Engineer: The target is a nucleoside triphosphate pyrophosphatase from Actinomycetes.

Target sequence: MTRIVLASASRGRREVLRQAGIDPEIRVADVDEEALAASHEEVLDPLPPLARAEATTCLLATAKARTVAAHLGPVETPTLIIGADSLLLLGEELQGKPHTAERARERWLAQRGATAHLVTGHALILIGNERGDERSAAATTELRFADLSDDEIDAYVATGEPLEVAGAFTLDGLGAPYVTHLVGDYHNVIGLSLALTRRLAADMGVFWPSLWPQPAK

Starting minibinder sequence: RVELVLLPLVLDGELMFMLMVDIDGERHVYSVPKDFDDPKEFKDEILRYLFDDDDDDDDEELKEEFKEEFEEFEEEFERRREEFERRRR

This is the structural model for those sequences.
Amino acid sequence: MTRIVLASASRGRREVLRQAGIDPEIRVADVDEEALAASHEEVLDPLPPLARAEATTCLLATAKARTVAAHLGPVETPTLIIGADSLLLLGEELQGKPHTAERARERWLAQRGATAHLVTGHALILIGNERGDERSAAATTELRFADLSDDEIDAYVATGEPLEVAGAFTLDGLGAPYVTHLVGDYHNVIGLSLALTRRLAADMGVFWPSLWPQPAK
Amino acid sequence: RVELVLLPLVLDGELMFMLMVDIDGERHVYSVPKDFDDPKEFKDEILRYLFDDDDDDDDEELKEEFKEEFEEFEEEFERRREEFERRRR
Repeated sequence: MTRIVLASASRGRREVLRQAGIDPEIRVADVDEEALAASHEEVLDPLPPLARAEATTCLLATAKARTVAAHLGPVETPTLIIGADSLLLLGEELQGKPHTAERARERWLAQRGATAHLVTGHALILIGNERGDERSAAATTELRFADLSDDEIDAYVATGEPLEVAGAFTLDGLGAPYVTHLVGDYHNVIGLSLALTRRLAADMGVFWPSLWPQPAK
Repeated sequence: RVELVLLPLVLDGELMFMLMVDIDGERHVYSVPKDFDDPKEFKDEILRYLFDDDDDDDDEELKEEFKEEFEEFEEEFERRREEFERRRR
């Protein structure tokens, strides 16, 4: 039975996996994400914005997964490690979490009535087999935001909900009415595309149903 | 139109390549396997991901263009991997 390790503290990513029947072991990676992205700016900055989001999130997802793999060291059971990183692309701007009410408000003023893209980089590392194996790819989901009034933006920001989520909104909370259209994988918006994760796992020889809970002996 | 761009990155002192594939403005990013032992397998993996196998005739020209671009990528990848190994540890 393949052991599953999620290299992320994200509640959303854990819940996406749990809803798919996978209860992962959580290992948080201590990665200096800003320093890592900055050390690659000569390669990343010339890229068009969407490509830059894809490459950046894949780089960060891979760093998280590799850091956890190194901490685990040699294992006796085949172990699949899952790393992820998400950014919102609005126009040409890449956005993480706002962290402050002022920044969340500024983002809503810019994104109301607009189309944006939620980009999540995925990295899978399989250890404890003969060879070790690694795959990464990005998934992108298109979003359209409702055209909120200033008063409704102020009311939403005042709840505090948008401050600690990429894109300053949620799909399953108070912000749900503010996403009017979604094209692509909605789990990707929460933080992890199950469809892409399954495909990468299959390319590595991992049969997805083998990850489901086994009956008690 | 198909474009392939090889991105050399260094993570923890190790060379890592990402391959960006652009098909008519739609971009996809993949890691290149550390042990790039079977380029045909990696190529087939990407083809399956990019071109769902529902036998759309419109895709055949794109598939062939991808295969041609992939040959150029293979040569560049080997050249850059050899240069990196020669220069540092």

Analyst: The complexes are computer models, and every binding outcome is a prediction drawn from them rather than a measurement.

Engineer: The first candidate is D37G, at a binder loop aspartate with no lasting target contact. What would you expect it to do to binding, if anything?

Analyst: Probably nothing: the prediction is about level, so the starting design remains the reference, our best so far. Glycine makes no steady contact either, and the loop seems to tolerate losing the charge.

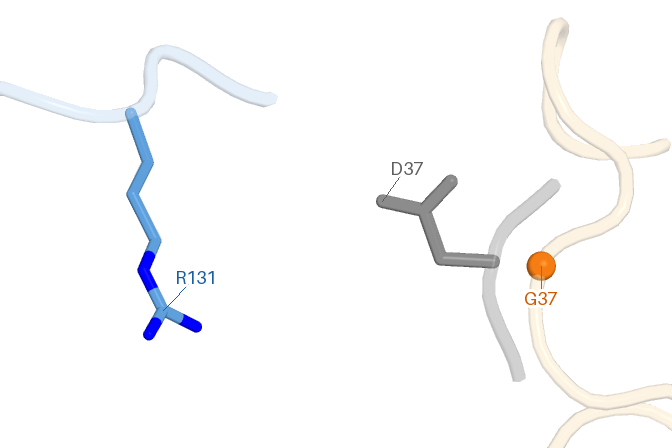
D37G near target R131, with the old side chain gray, the new one orange and the target's residues blue. Dashes in these pictures mark polar contacts in a single prediction; only those that persist from model to model count as bonds in the text.

Engineer: Binder L15, on the second strand, also has no regular contact with the target. Is the L15V variant a weaker or stronger partner?

Analyst: Stronger, by prediction, and it becomes the reference. Valine stays off the target too, but binder V29 gains backbone hydrogen bonding with target A138. Binder K34 and R48 also come near the like charges of target R66 and R199. Valine favors strands and may steady the sheet, though any such benefit is indirect.

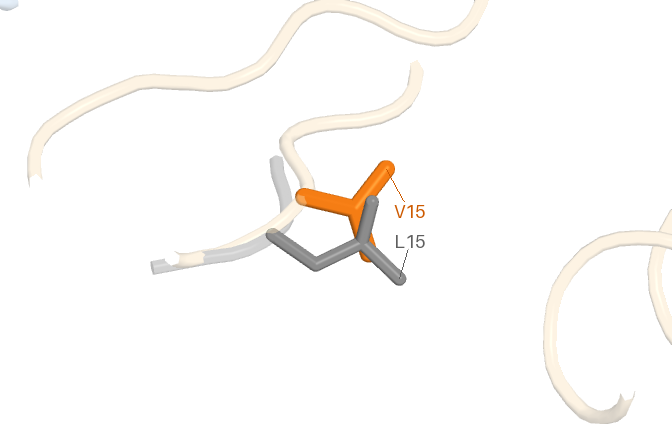
L15V, with no target residue close enough to be drawn.

Engineer: Binder L9, on the first strand, rests against target H40, V43 and L59. Does L9T impair binding?

Analyst: Yes, severely in the prediction, so it is dropped. The model finds no reliable placement for the binder. Threonine is shorter and more polar than leucine, and probably cannot cover this largely hydrophobic patch.

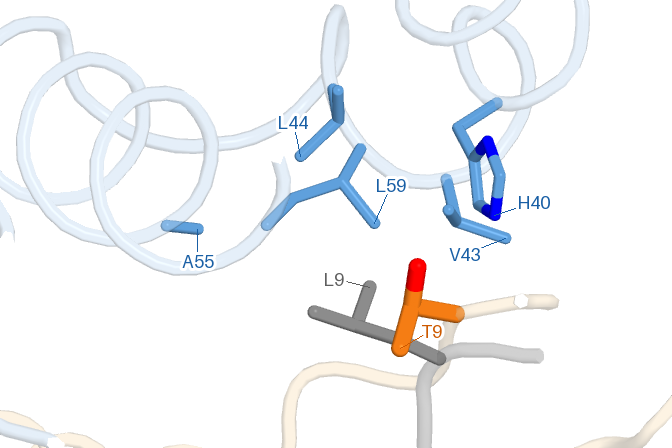
L9T among target H40, V43, L44, A55 and L59.

Engineer: Binder P33 sits in a loop and only grazes target R135. Is P33D predicted to improve on the reference?

Analyst: No, it is a large step backward, with no dependable pose, and proline stays. So faint a contact doesn't explain the loss. Proline restricts the backbone, so it may hold the loop in a useful shape.

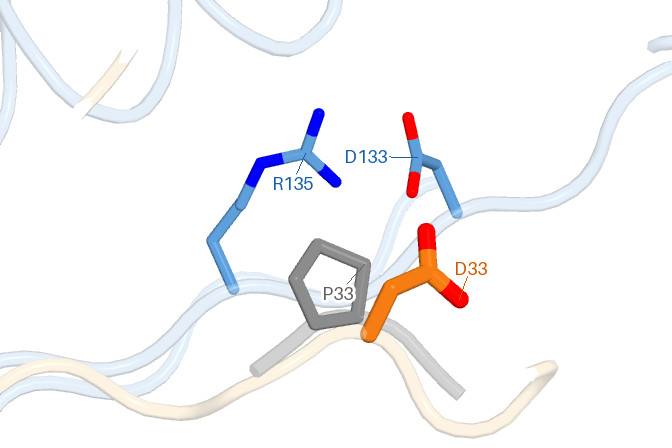
P33D laid onto the earlier design's pose, beside target D133 and R135.

Engineer: Next come M18D and D35E together. Binder M18, on the second strand, lies against target C58, while loop residue D35 has no stable contact. What's the likely effect?

Analyst: Likely a heavy loss in binding. No convincing complex emerges, and neither replacement is kept. I suspect M18D, since burying a carboxylate where methionine lay is costly, but the pair doesn't separate the two.

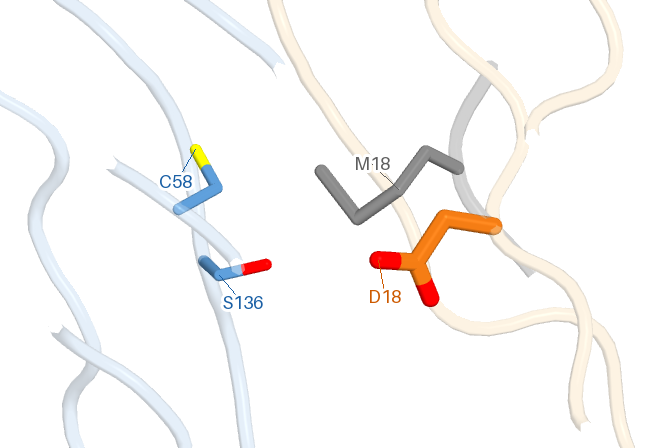
M18D near target C58 and S136.

Engineer: Binder L7, on the first strand, contacts target V43 and L47, and binder P33 skims target R135. Does L7E with P33L represent an improvement?

Analyst: No, a major predicted regression, and the reference stands. The binder's position becomes uncertain. Glutamate is a poor match for nonpolar neighbors, and the loop again loses its proline, so either could be responsible.

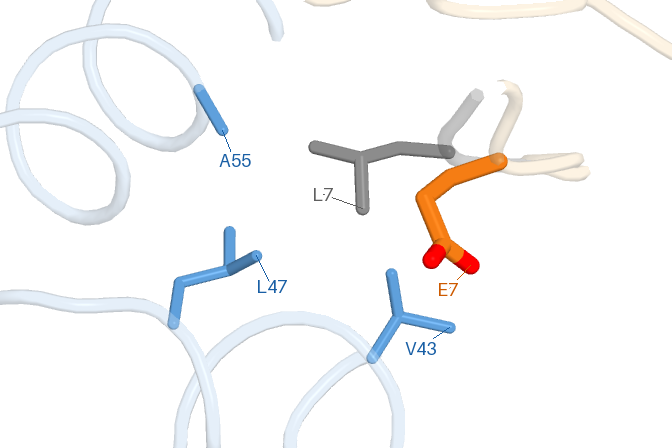
L7E beside target V43, L47 and A55.

Engineer: Binder P8, on the first strand, brushes target V43, and loop residue D12 just reaches target R66. What would you expect from P8N with D12R?

Analyst: Probably much weaker binding, with no trustworthy pose, so both are discarded. Arginine would bring positive charge toward target R66, while asparagine could loosen the backbone. Neither explanation is tested alone.

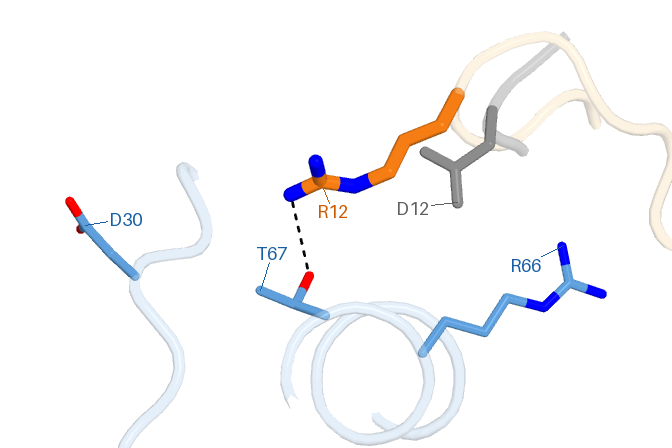
D12R near target D30, R66 and T67.

Engineer: Binder Y49, on the first helix, leans on target L196 and R199. Does Y49D make a weaker or stronger partner?

Analyst: Weaker, it appears from the model, so tyrosine stays. Aspartate still touches target R199 and forms a salt bridge with it, but loses L196. An exposed charge pair apparently cannot make up for the aromatic ring's broad packing.

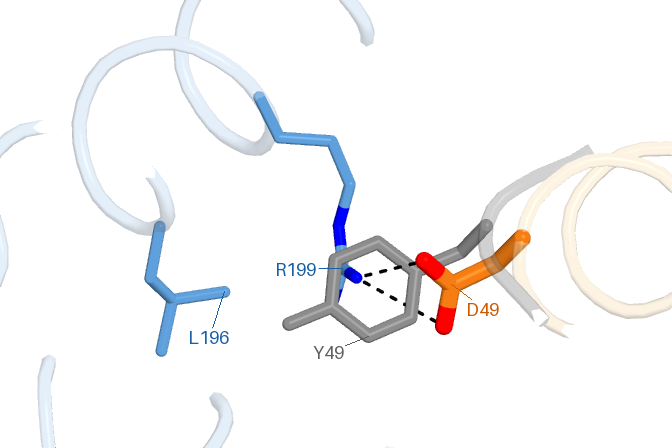
Y49D with target L196 and R199.

Engineer: On the same helix, binder R48 sits near another positive charge, target R199. Does R48Y impair binding?

Analyst: No, predicted binding is left intact, but without a gain the reference holds. Tyrosine finds no steady contact. Elsewhere, binder R27 picks up packing with target L50 and a salt bridge with E54. The repulsion between the arginines may have cost little.

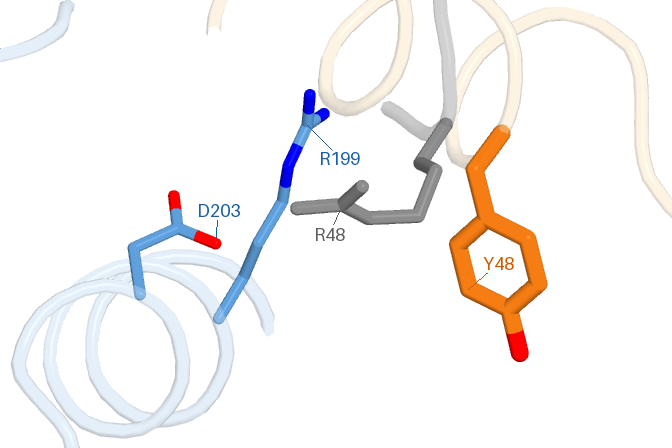
R48Y near target R199 and D203.

Engineer: Neither binder D35, in a loop, nor binder D58, on the second helix, holds a target contact. Is D35S with D58E predicted to beat the reference?

Analyst: Yes, it is an improvement, and both carry forward. Binder S35 hydrogen bonds to target D133, while E58 stays clear of the target. Binder L11 adds target L59, and binder R27 gains packing on target L50 and a salt bridge with E54. A hydroxyl plausibly suits target D133 better than another acid does, though the serine's share isn't isolated.

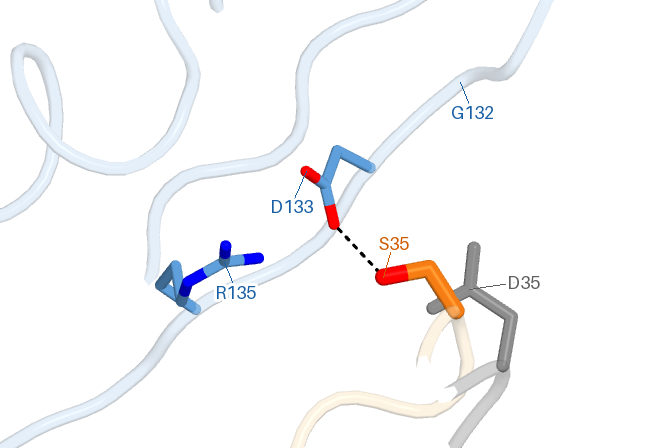
D35S beside target G132, D133 and R135.

Engineer: Binder M16, on the second strand, meets target T62. Binder Y49 now lies against target R199, L200 and D203, hydrogen bonding to the last. What's the likely effect of M16L with Y49D?

Analyst: Likely a large loss, and neither is adopted. Leucine keeps target T62, but aspartate retains only R199, with a salt bridge. Binder L11, M20 and R27 lose packing on target L59, A55 and E54, respectively. Removing the ring probably hurts again, and M16L may add to the damage.

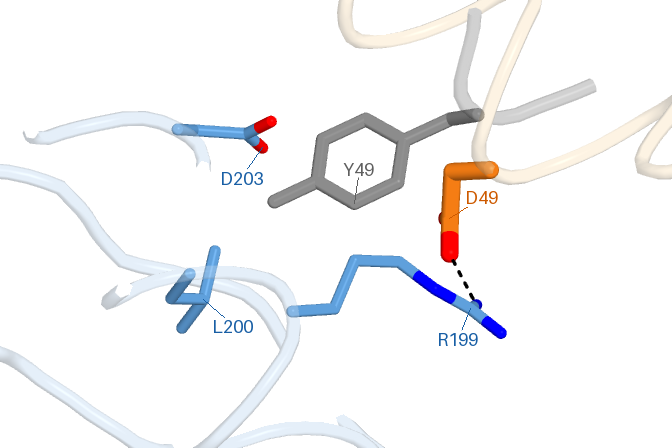
Y49D with target R199, L200 and D203.

Engineer: Binder L7 contacts target V43 and L47. Binder S31, on the third strand, nestles against target S136, with both backbone and side-chain hydrogen bonds. Is L7V with S31H an improvement?

Analyst: No, a steep regression is predicted, and we keep the reference. Valine reaches only target L47. Histidine keeps backbone pairing and packing with target S136 and adds packing and a hydrogen bond with E134, but serine's other bonds disappear. Binder Y30 loses target A137, and binder S35 loses target D133. Valine may be too short, histidine too bulky, or both.

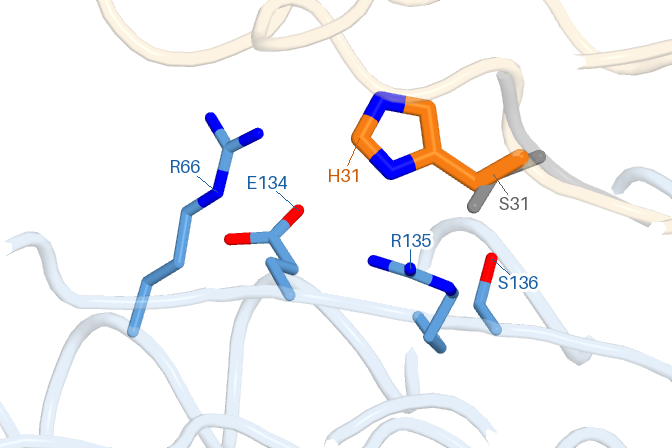
S31H among target R66, E134, R135 and S136.

Engineer: Binder L11, on the first strand, touches target L36, L59, T62, A63 and R66. Binder R27, on the third, lies along target L50 and E54, with a salt bridge to E54. What would you expect of L11I with R27S?

Analyst: Probably stronger binding, and this becomes the reference. Isoleucine keeps those neighbors except target L36, serine settles against target A51, and binder M16 gains target C58. Some contacts go, including binder M20's packing on target A55 and the hydrogen bonds from binder V29 to target A138 and from binder S31 to the side chain of target S136. A strand-favoring isoleucine or a compact serine might seat the sheet better, but the credit can't be divided.

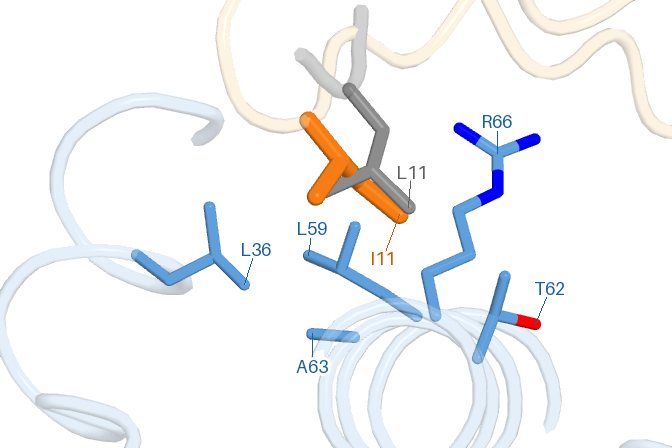
L11I among target L36, L59, T62, A63 and R66.

Engineer: Binder M18 rests on target C58. Binder R48 is near target R199 and now forms a salt bridge with target D203. Is M18E with R48K a weaker or stronger partner?

Analyst: Far weaker, it appears, with no credible modeled pose, so both are set aside. Lysine preserves the positive charge, and position 48 tolerated tyrosine earlier. That points toward the acid at 18, although neither acidic replacement there comes alone.

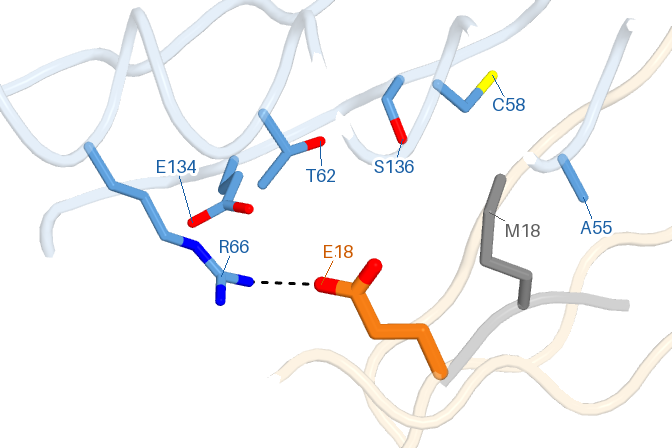
M18E near target A55, C58, T62, R66, E134 and S136.

Engineer: Binder K34, in a loop, lies close to the positive charge of target R66. Does K34E impair binding?

Analyst: No, it improves predicted binding and joins the reference. Glutamate forms no steady contact, so relief of repulsion is the likelier reason. Binder P8 gains target V43, binder M18 gains target S136, and binder V29 pairs with the backbone of target A138 again. Meanwhile binder L9 loses target V43, and binder M16 loses target C58.

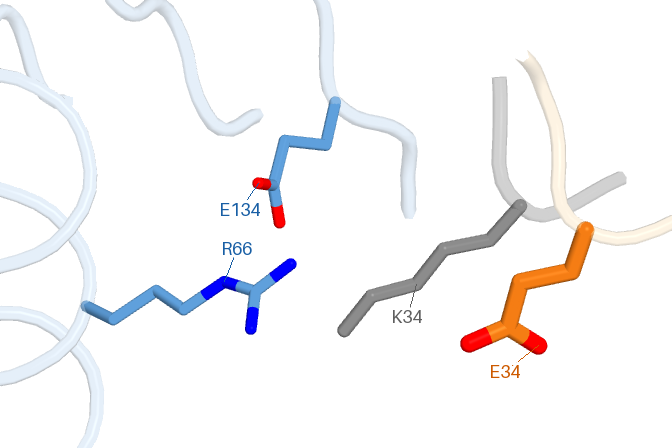
K34E near target R66 and E134.

Engineer: Binder L7 still sits against target V43 and L47, while binder H28, on the third strand, hardly touches target E54. Is L7I with H28E predicted to improve on the reference?

Analyst: No, it is a big step backward, and neither stays. Isoleucine loses target V43, as valine did, and glutamate puts a like charge near target E54. Binder S27 also loses its hold on target A51, and binder M18 leaves target S136. Both altered shape and repulsion could contribute.

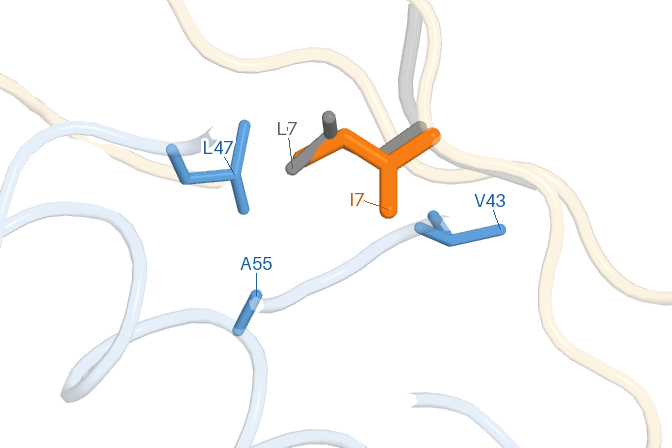
L7I beside target V43, L47 and A55.

Engineer: The binder's own L47, on the first helix, has no persistent target contact. Binder Y49 now packs against target A137 and L196 and hydrogen bonds to the backbone of A138. What's the likely effect of L47I with Y49D?

Analyst: Likely a loss in binding, so the reference is unchanged. Neither new side chain holds a contact. Binder V29 and S31 gain hydrogen bonds with target E54 and S136, but binder S27 loses target A51 and binder M18 loses target S136. The result fits the earlier cost of removing tyrosine, though L47I's part is unknown.

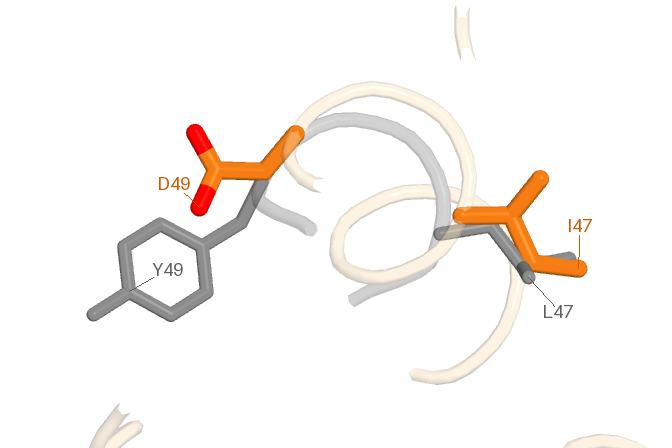
Y49D and L47I, with the old binder laid onto the new pose and no target residue close enough to be drawn.

Engineer: Binder V10, on the first strand, makes a backbone hydrogen bond to target H40. Does V10E represent an improvement?

Analyst: No, predicted binding is neither better nor worse, and valine stays. The hydrogen bond survives, presumably because it doesn't depend on the side chain. Binder L9 regains target V43, and binder M16 meets target C58 and L59, to no clear benefit.

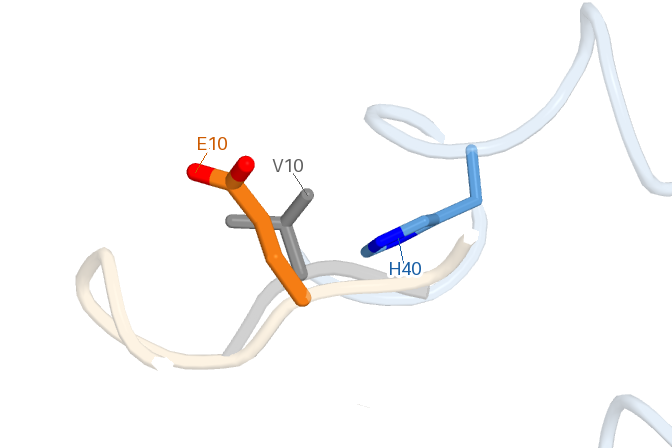
V10E beside target H40.

Engineer: Which design is best overall?

Analyst: The reference carrying L11I, L15V, R27S, K34E, D35S and D58E. It is predicted to bind far better than the start, with a confidently modeled interface.

Final sequence: RVELVLLPLVIDGEVMFMLMVDIDGESHVYSVPESFDDPKEFKDEILRYLFDDDDDDEDEELKEEFKEEFEEFEEEFERRREEFERRRR

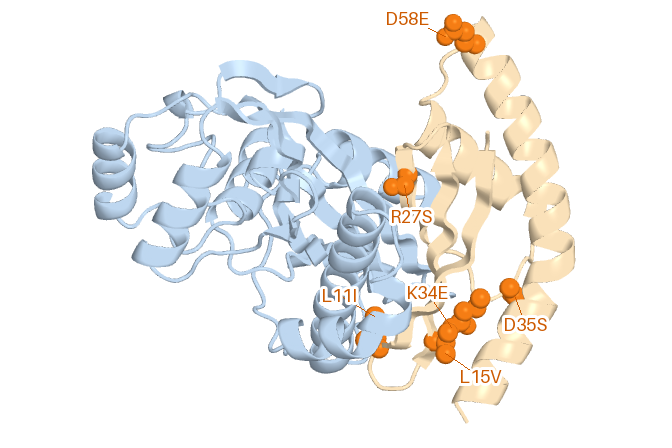
The whole final complex, with the target pale blue, the binder pale orange and the side chains that differ from the start as orange spheres.

Engineer: So what does this target want from a binder?

Analyst: The predictions favor a nonpolar sheet face against the target's helices. That means leucines at binder 7 and 9 against target H40, V43, L47 and L59, and isoleucine at 11 against target L59, T62 and A63. Binder methionines 16, 18 and 20 cover target T62, C58 and A51.

On the third strand, the best model has a small serine at 27, hydrogen bonding to target A51 and E54, while binder V29 and S31 pair with the backbone of target A138 and S136. On the helix, the predictions favor tyrosine at 49, against target A137 and L196. Binder E45 and R48 form salt bridges with target R135 and D203, though the first is untested and the second may be dispensable. Away from steady contact, valine at 15 and glutamate at 34 are favored.

The predictions argue against threonine at 9, aspartate at 49, losing proline 33 and positive charge near target R66. With less certainty, since the replacements come in pairs, they also discourage acids at 7, 18 and 28, beta-branched side chains at 7 and bulk at 31.